The target was a DUF11 domain-containing protein from Actinomycetes.

Target sequence: MSATTRYRAAMVVGAAALLMGGPAWALPQPAPHAVAAAPSNSDLEAVRIDPDAAPPGGETSLHAFVANLGPEATNSPLVITVNLPRGTEARDPYFPGDCEASGNHRTVRCEFPAGLKSQRTATAIVPIHLDQNLAPGTVLKGRWAVHSPDDRNQQNNRVEFDIKVEDAPPER

Starting nanobody, numbered sequentially along the chain: EVKLVESGGGLVQPGGSLRLSCAASGSTFEILNMGWYRQTPGKQRDLVADIDDELDPYYGDSVKGRFTISRDNTKNTVYLQMNSLKPEDTAVYYCYGFRMFTEKYWGQGTQVTVSS

In silico complex, binder last:
């Protein structure tokens, strides 16, 4: 019944069965050369949306919202990188689910495939936990950026955002 | 493009110390994080420690209190001081770096062996 875990074994069969001592056909192939196309002509705008305010020890989230202003769709991946301020941590689950966080969970990288059409959007969602020791009334500053080889306008691809620390909720 | 050059690995007795270094060169603008993973045969890479460009470190539970990570932003170099080494710390240690606009970069790895 657990034979379906063989999917991981199939990938490990690539590594284990071949023990990576096999012939050149078992080595990684230079795929980027075969699929590398000229960058498209896209304009990727990072749109500022501040997380909701939250109390010390509370939760909020960042929606890193990217619009493709066009005129062309992307034909390369785009990457959203989030840098959260001291006093916060990113928490699972992210969207997309395979976003990667740094050890201190203040840097999160989310990759989106090519094909974002003109006048369409992509959003990374990063849940955020605020330290219990933050002073209410503090404004924490974070930033994020979008990158793609297809992006022809570098004046609109970065965002600073505020996280407002609100009063602690009443006891109970 | 970023190139990472590691040094400082080797053989040491239990209780001993080593200092690893990793220097980044090339297109080093806006390196956010630098740090170290380690890997033993048949296991996934484990995050040992990393440090951001504001010099805020993180340590994995198994090394906290024994290892110290530091970073010189003017040299784009990260250091890992490893004290009170145990046989369990034996692994290949990989430097990594992470720029805001690109993928992660990895060093070639350096072997650390802790044995009598």
């Amino acid at each position: 019944m657990s034979a379906t875990t063989r999917y991981r074994a199939a990938m490990v069969v690539g590594a284990a069965a071949l023990l990576m001592g096999g012939p050149a056909w078992a080595l990684p192939q230079p795929a980027p050369h075969a699929v590398a196309a000229a960058p498209s002509n896209s304009d990727l705008e990072a749109v500022r949306i501040d997380p909701d305010a939250a109390p010390p020890g509370g939760e909020t989230s960042l929606h890193a919202f990217v619009a493709n202003l066009g005129p062309e769709a992307t034909n390369s991946p785009l990457v959203i990188t989030v840098n959260l301020p001291r006093g916060t941590e990113a928490r699972d689950p992210y969207f997309p689910g395979d976003c990667e966080a740094s050890g201190n969970h203040r840097t999160v990288r989310c990759e989106f495939p090519a094909g974002l059409k003109s006048q369409r959007t992509a959003t990374a969602i990063v849940p955020i936990h605020l330290d219990q020791n933050l002073a209410p009334g503090t404004v924490l500053k974070g930033r994020w950026a979008v990158h793609s080889p297809d992006d022809r306008n570098q004046q609109n691809n970065r965002v600073e955002f505020d996280i407002k620390v609100e009063d602690a909720p009443p006891e109970r | 493009e970023v190139k990472l050059v590691e040094s400082g690995g080797g053989l040491v007795q239990p209780g001993g110390s080593l200092r690893l270094s990793c220097a980044a060169s090339g297109s080093t603008f806006e390196i956010l994080n630098m740090g170290w993973y380690r890997q033993t045969p048949g296991k996934q890479r484990d995050l040992v420690a990393d440090i951001d460009d504001e010099l805020d470190p993180y340590y994995g539970d198994s090394v906290k209190g024994r290892f110290t990570i530091s970073r010189d932003n003017t040299k784009n170099t990260v250091y890992l001081q490893m004290n009170s080494l145990k046989p369990e710390d034996t692994a290949v240690y990989y430097c990594y770096g992470f720029r805001m606009f690109t993928e992660k970069y990895w060093g070639q790895g350096t072997q650390v062996t802790v044995s009598s």

All structures and outcomes here were predicted by computation, and none was measured by experiment.

## Design 1: position 50

The first substitution was aspartate 50 to serine, in CDR2. Asp50 had hydrogen-bonded to the backbone of target Gly103. Relative to the starting design, the variant was predicted to bind worse and was dropped. No reliable pose emerged; serine may have been too short to keep the bond.

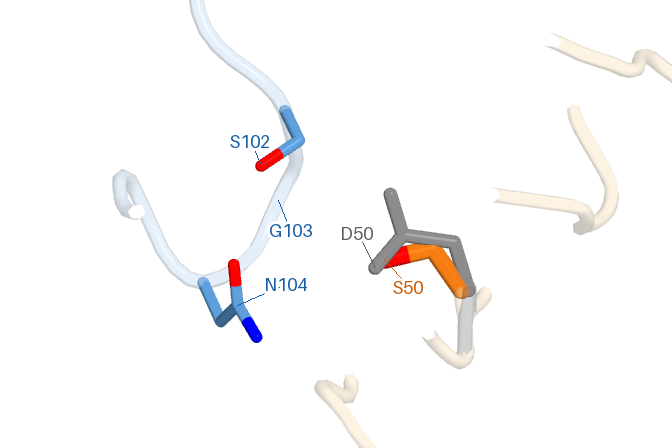
Aspartate 50 to serine, overlaid on the earlier pose near target Gly103, with the old side chain gray, the new one orange and target residues blue. Dashes in these pictures mark polar contacts in a single prediction; the text goes by what most predictions agree on, which may be fewer bonds.

## Design 2: position 98

In CDR3, phenylalanine 98 to proline replaced a ring resting against target Thr107 and Arg109. Predicted binding deteriorated, so the starting design stayed. The variant's placement was uncertain. Proline, being short and restricting the backbone, may have distorted the base of the loop.

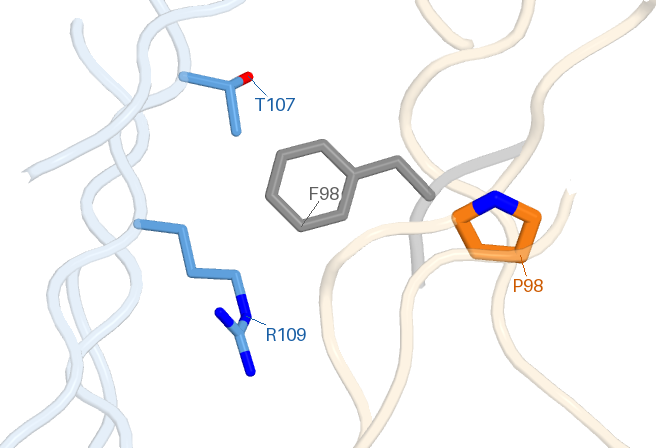
Phenylalanine 98 to proline, overlaid on the earlier pose beside target Thr107 and Arg109.

## Design 3: position 101

Phenylalanine 101 to glutamate altered a CDR3 residue lying against target Ala145, His147 and Arg158. Binding was expected to increase, and this became the best design so far. Glu101 kept contact with Arg158, added a salt bridge to it and made a backbone hydrogen bond to His147. Charge pairing probably outweighed the loss of the ring and of binder Asp56's packing against target Arg106.

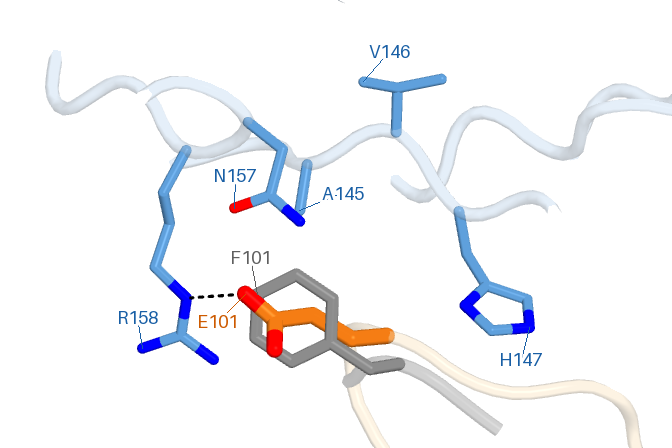
Phenylalanine 101 to glutamate, with target Ala145, His147 and Arg158.

## Design 4: position 101

Glutamate 101 to histidine changed the new partner of target Arg158 and His147. This variant was dropped, with much weaker predicted binding. It could not be placed with confidence. Histidine, like phenylalanine, lacked the negative charge that seemed to suit Arg158.

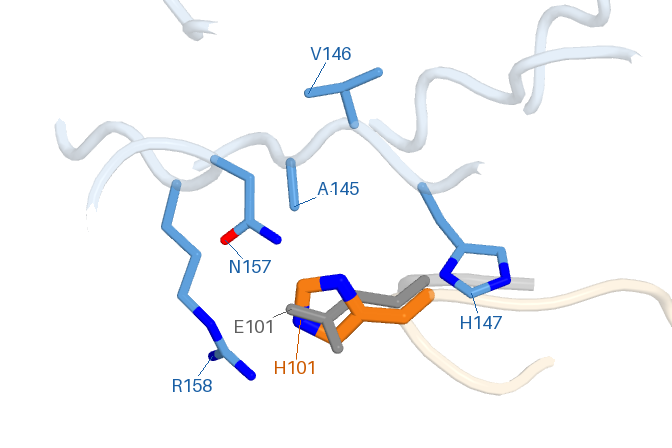
Glutamate 101 to histidine, near target His147 and Arg158.

## Design 5: position 50

Aspartate 50 to valine revisited the hydrogen bond to target Gly103. Predicted affinity moved sharply downward, and Asp50 was retained. No dependable binding mode was found, plausibly because valine's side chain cannot hydrogen-bond.

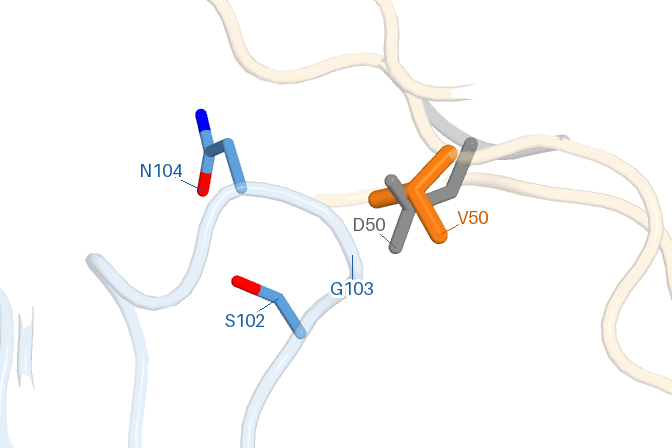
Aspartate 50 to valine, overlaid on the earlier pose near target Gly103.

## Design 6: positions 100 and 102

Methionine 100 to phenylalanine came with threonine 102 to serine, both in CDR3. Met100 had contacted target Thr81, Arg143, Trp144 and Ala145, with a backbone hydrogen bond to Thr81, while Thr102 only grazed Arg109 and His147. Relative to the best design so far, the pair was predicted to bind better and was kept.

Phe100 covered the same strand residues and also reached Arg158, and Ser102 remained peripheral. The hydrogen bond dropped out in this model, as did binder Asp53's salt bridge to target Arg143. Broader aromatic packing may have helped, but neither substitution was tested alone.

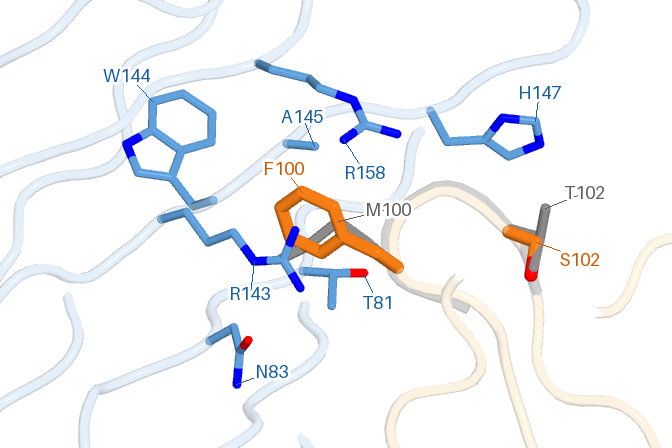
Methionine 100 to phenylalanine and threonine 102 to serine, with target Thr81, Arg143, Ala145 and Arg158.

## Design 7: position 98

Phenylalanine 98 to methionine again replaced the ring against target Thr107 and Arg109. Predicted binding improved, and the substitution was carried forward. Met98 contacted only Arg109, so the contacts did not explain the gain.

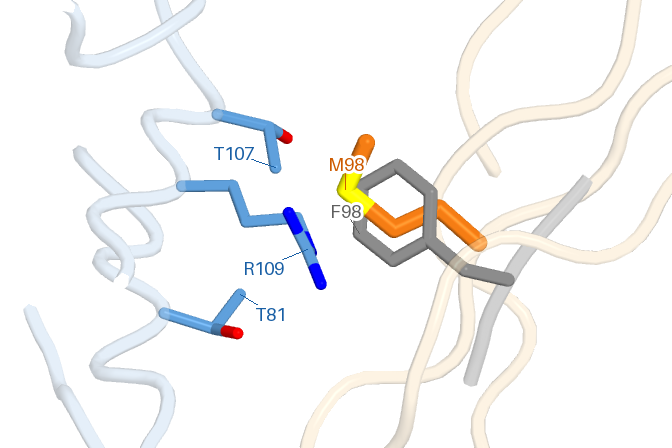
Phenylalanine 98 to methionine, with target Thr107 and Arg109.

## Design 8: position 56

Aspartate 56 to asparagine altered a CDR2 residue with a hydrogen bond to target Asn104 and a salt bridge to Arg106. Binding was expected to decrease greatly, so Asp56 stayed. Asn56 made only glancing contacts. Binder Glu54 paired with Arg106 but lost its backbone hydrogen bond to Arg86, and Met98 lost contact with target Arg109. As the two side chains were similar in shape, the missing charge was the likely cause.

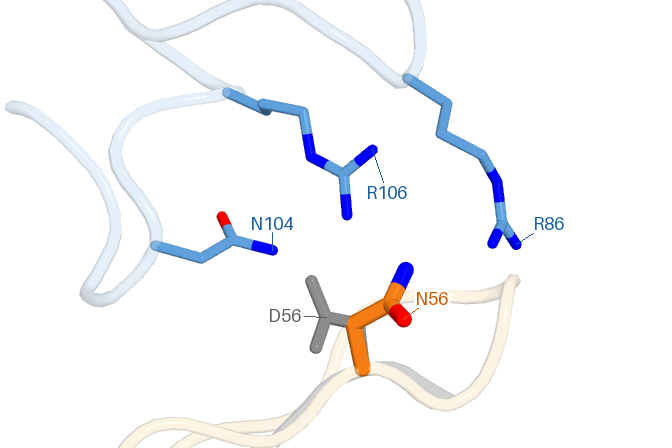
Aspartate 56 to asparagine, with target Arg86, Asn104 and Arg106.

## Design 9: positions 100 and 103

Phenylalanine 100 to methionine was combined with glutamate 103 to proline, in CDR3. Phe100 had lain against target Arg143, Trp144, Ala145 and Arg158, its backbone now bonded to Thr81; Glu103 merely brushed Arg109. The variant was discarded, being predicted to bind far worse. Met100 no longer reached Arg158 and Pro103 made little contact, although binder Ser102 gained a backbone hydrogen bond to Arg109. Either the lost ring or a stiffened loop could have been responsible.

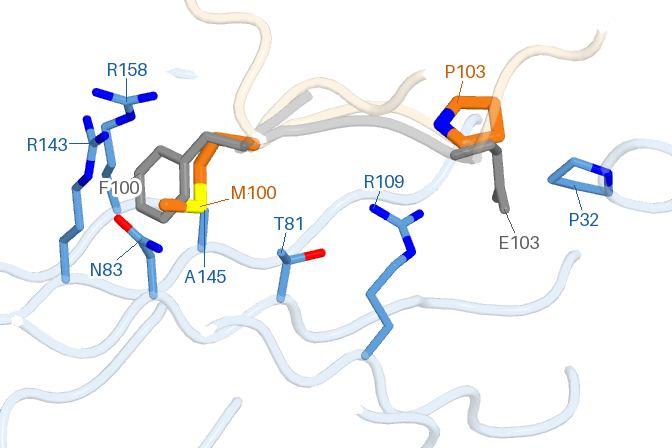
Phenylalanine 100 to methionine and glutamate 103 to proline, with target Thr81, Arg109, Arg143 and Arg158.

## Design 10: positions 33 and 100

Asparagine 33 to histidine, in CDR1, accompanied phenylalanine 100 to lysine. Asn33 had hydrogen-bonded to target Thr107, and Phe100 had covered the patch around Arg143 and Arg158. Computed affinity fell steeply, and neither was kept. The pose was unresolved. Lysine may have been repelled by the arginines, or histidine may have fitted poorly beside Thr107.

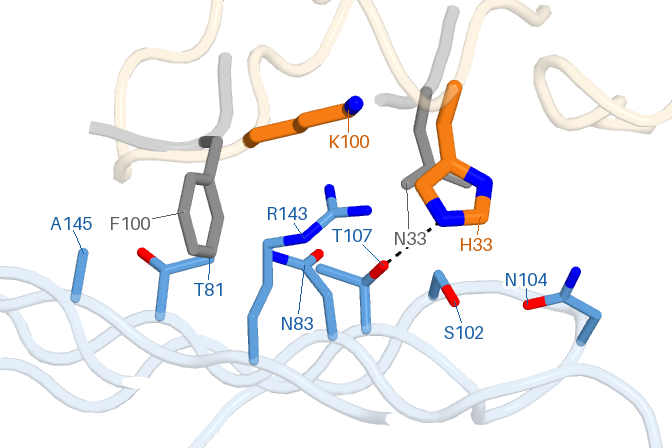
Asparagine 33 to histidine and phenylalanine 100 to lysine, with target Thr81, Thr107 and Arg143.

## Design 11: position 50

Aspartate 50 to tyrosine put a ring in place of the hydrogen-bond partner of target Gly103. Relative to the best design so far, it was predicted to bind much worse and was set aside. No trustworthy pose resulted. Tyrosine probably could not reproduce the bond and may have crowded the target's loop.

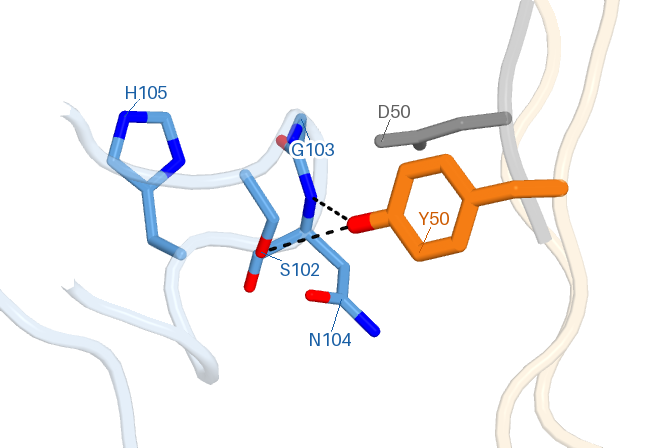
Aspartate 50 to tyrosine, near target Gly103 and Asn104.

## Design 12: position 56

Aspartate 56 to valine returned to the partner of target Asn104 and Arg106. Predicted binding deteriorated, and aspartate was retained. Val56 made a backbone hydrogen bond to Asn104, and binder Tyr58 gained contact there too. As with asparagine, losing the salt bridge probably hurt, though these contacts may have softened the loss.

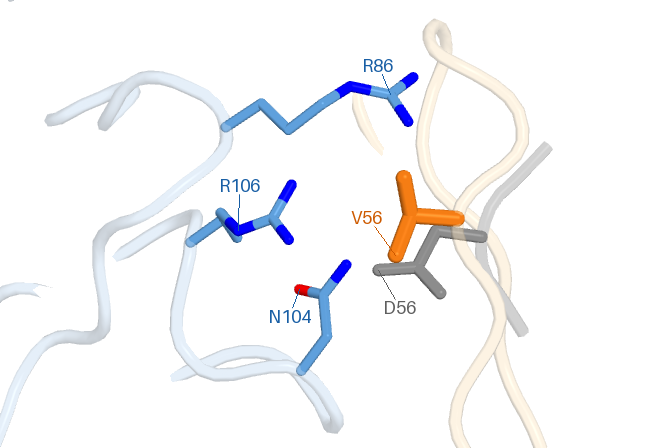
Aspartate 56 to valine, with target Asn104 and Arg106.

## Design 13: positions 52 and 103

Aspartate 52 to phenylalanine, in CDR2, was paired with glutamate 103 to arginine. Asp52 had a hydrogen bond to target Asn104 and a salt bridge to Arg106, whereas Glu103 sat loosely by Arg109. Binding was expected to decrease sharply, and the pair was dropped. The complex was not reliably modelled. Losing an acid at Arg106 and adding a positive charge near Arg109 could each have contributed.

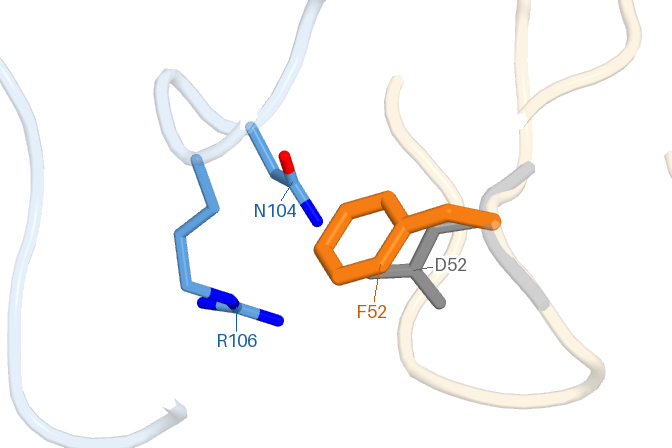
Aspartate 52 to phenylalanine, overlaid on the earlier pose beside target Asn104 and Arg106.

## Design 14: positions 98 and 103

Methionine 98 to isoleucine came with glutamate 103 to tyrosine. Met98 had rested against target Arg109, which Glu103 scarcely reached. The variant was kept, with stronger predicted binding, as the best design so far.

Ile98 contacted target Thr107 instead. Tyr103 lay against target Pro77, Val79, His147 and Pro149 and hydrogen-bonded to the Pro77 backbone. Covering this largely nonpolar patch may have driven the gain, though the two substitutions were not separated. Meanwhile, binder Lys104 came near the like-charged Arg109, and Glu101 lost its hydrogen bond to His147 and its packing against Arg158.

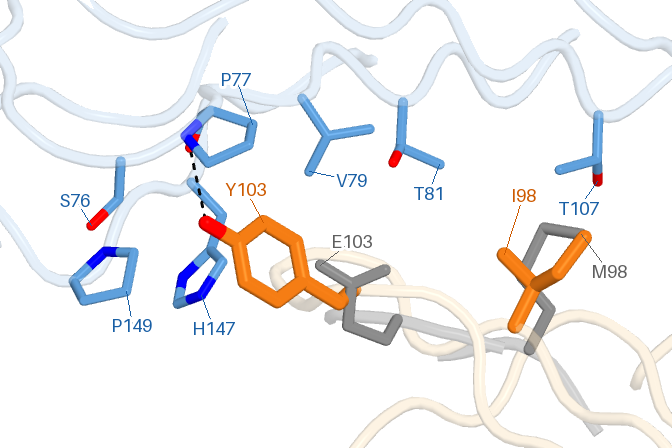
Methionine 98 to isoleucine and glutamate 103 to tyrosine, with target Pro77, Val79, Thr107, His147 and Pro149.

## Design 15: position 58

Tyrosine 58 to leucine changed a CDR2 residue lying against target Gly103. Predicted affinity dropped substantially, so Tyr58 stayed. Leu58 still touched Gly103, and binder Glu54 gained a salt bridge to Arg106, but Asp50 lost its hydrogen bond and Ile98 its contact with target Thr107. Tyrosine's particular shape may have supported the surrounding interface.

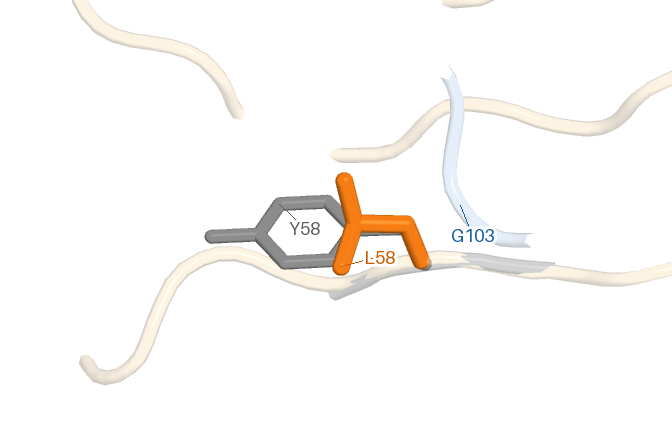
Tyrosine 58 to leucine beside target Gly103, with the old binder overlaid on the new pose.

## Design 16: positions 58 and 102

Tyrosine 58 to tryptophan was combined with serine 102 to proline. Tyr58 had contacted target Gly103, and binder Ser102 had skimmed target Val79, Thr81 and His147. Relative to the best design so far, the pair was predicted to bind far worse and was rejected.

Trp58 hydrogen-bonded to the Gly103 backbone and reached Asn104, while Pro102 made no consistent contact. The binder shifted, gaining some CDR3 packing but losing the hydrogen bonds from Asp56 to target Asn104 and from Tyr103 to target Pro77. Either the larger ring or the proline could have displaced it.

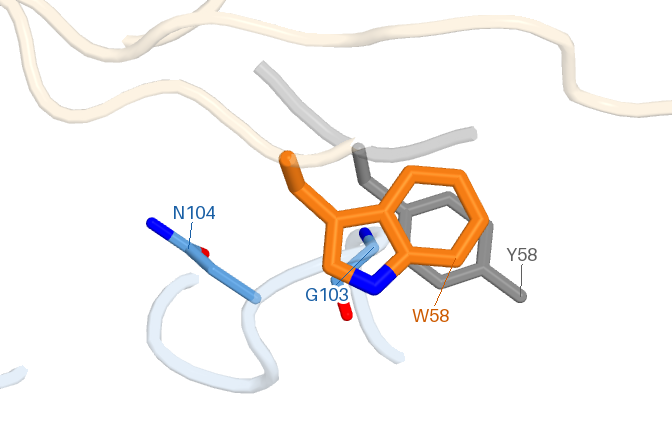
Tyrosine 58 to tryptophan, with target Gly103 and Asn104.

## Design 17: positions 52 and 103

Aspartate 52 to tryptophan accompanied tyrosine 103 to phenylalanine. Asp52 had engaged target Asn104 and Arg106, and Tyr103 had covered the patch around target Pro77. Predicted binding deteriorated greatly, and both were discarded. No convincing pose was obtained. As in design 13, losing Asp52 was a plausible cause, but the missing tyrosine hydroxyl may also have mattered.

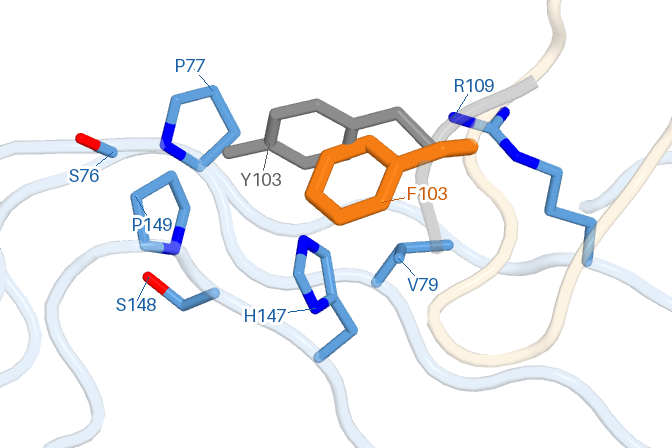
Tyrosine 103 to phenylalanine, overlaid on the earlier pose near target Pro77, Val79, His147 and Pro149.

## Design 18: position 50

Aspartate 50 to serine was repeated in the current background, where Asp50 still bonded to target Gly103. Binding was expected to decrease, so aspartate remained. Ser50 hardly reached Gly103, supporting the idea that it was too short. Binder Ile98 and Phe100 lost contact with target Thr107 and Asn83, respectively, although Glu101 regained its hydrogen bond to His147.

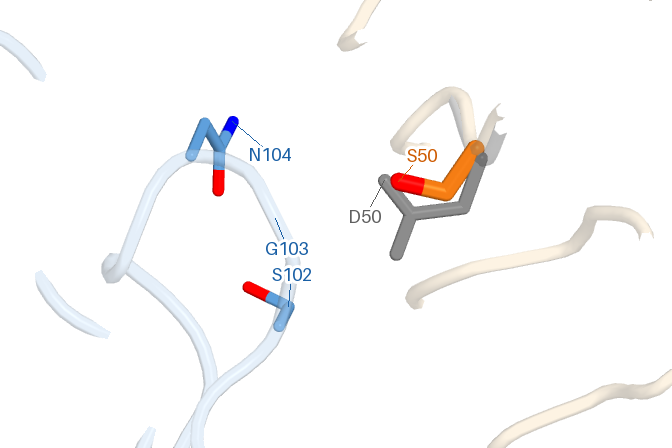
Aspartate 50 to serine, with target Ser102, Gly103 and Asn104.

## What the predictions favored

Design 14 was the best overall, with a confidently modelled interface and far better predicted binding than the start. It carried the new residues Ile98, Phe100, Glu101, Ser102 and Tyr103, all in CDR3.

Final sequence: EVKLVESGGGLVQPGGSLRLSCAASGSTFEILNMGWYRQTPGKQRDLVADIDDELDPYYGDSVKGRFTISRDNTKNTVYLQMNSLKPEDTAVYYCYGIRFESYKYWGQGTQVTVSS

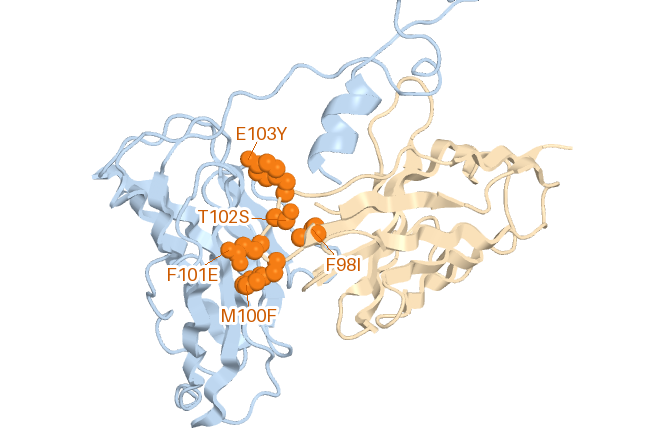
The final complex, with the target pale blue, the binder pale orange and side chains that differ from the start as orange spheres.

The predictions favored acidic side chains facing this target's arginines: binder Asp52 and Asp56 at Arg106, and Glu101 at Arg158. Binder Glu30 and Glu54, never substituted, added salt bridges to Arg143 and Arg158 and to Arg86, respectively. Target Gly103 was best served by a hydrogen bond from Asp50, with Tyr58 alongside, and binder Asn33 bonded to target Thr107.

In CDR3, the favored design had an aliphatic residue at 98, phenylalanine at 100 across the target strand around Ala145, and tyrosine at 103 against target Pro77 and Val79. The evidence for both rings came from paired substitutions.

The predictions argued against replacing Asp50, Asp52, Asp56, Tyr58 or Glu101. Every design that introduced proline into CDR3, or a positive charge near the target's arginines by substitution, was also predicted to bind worse, though most carried a second change.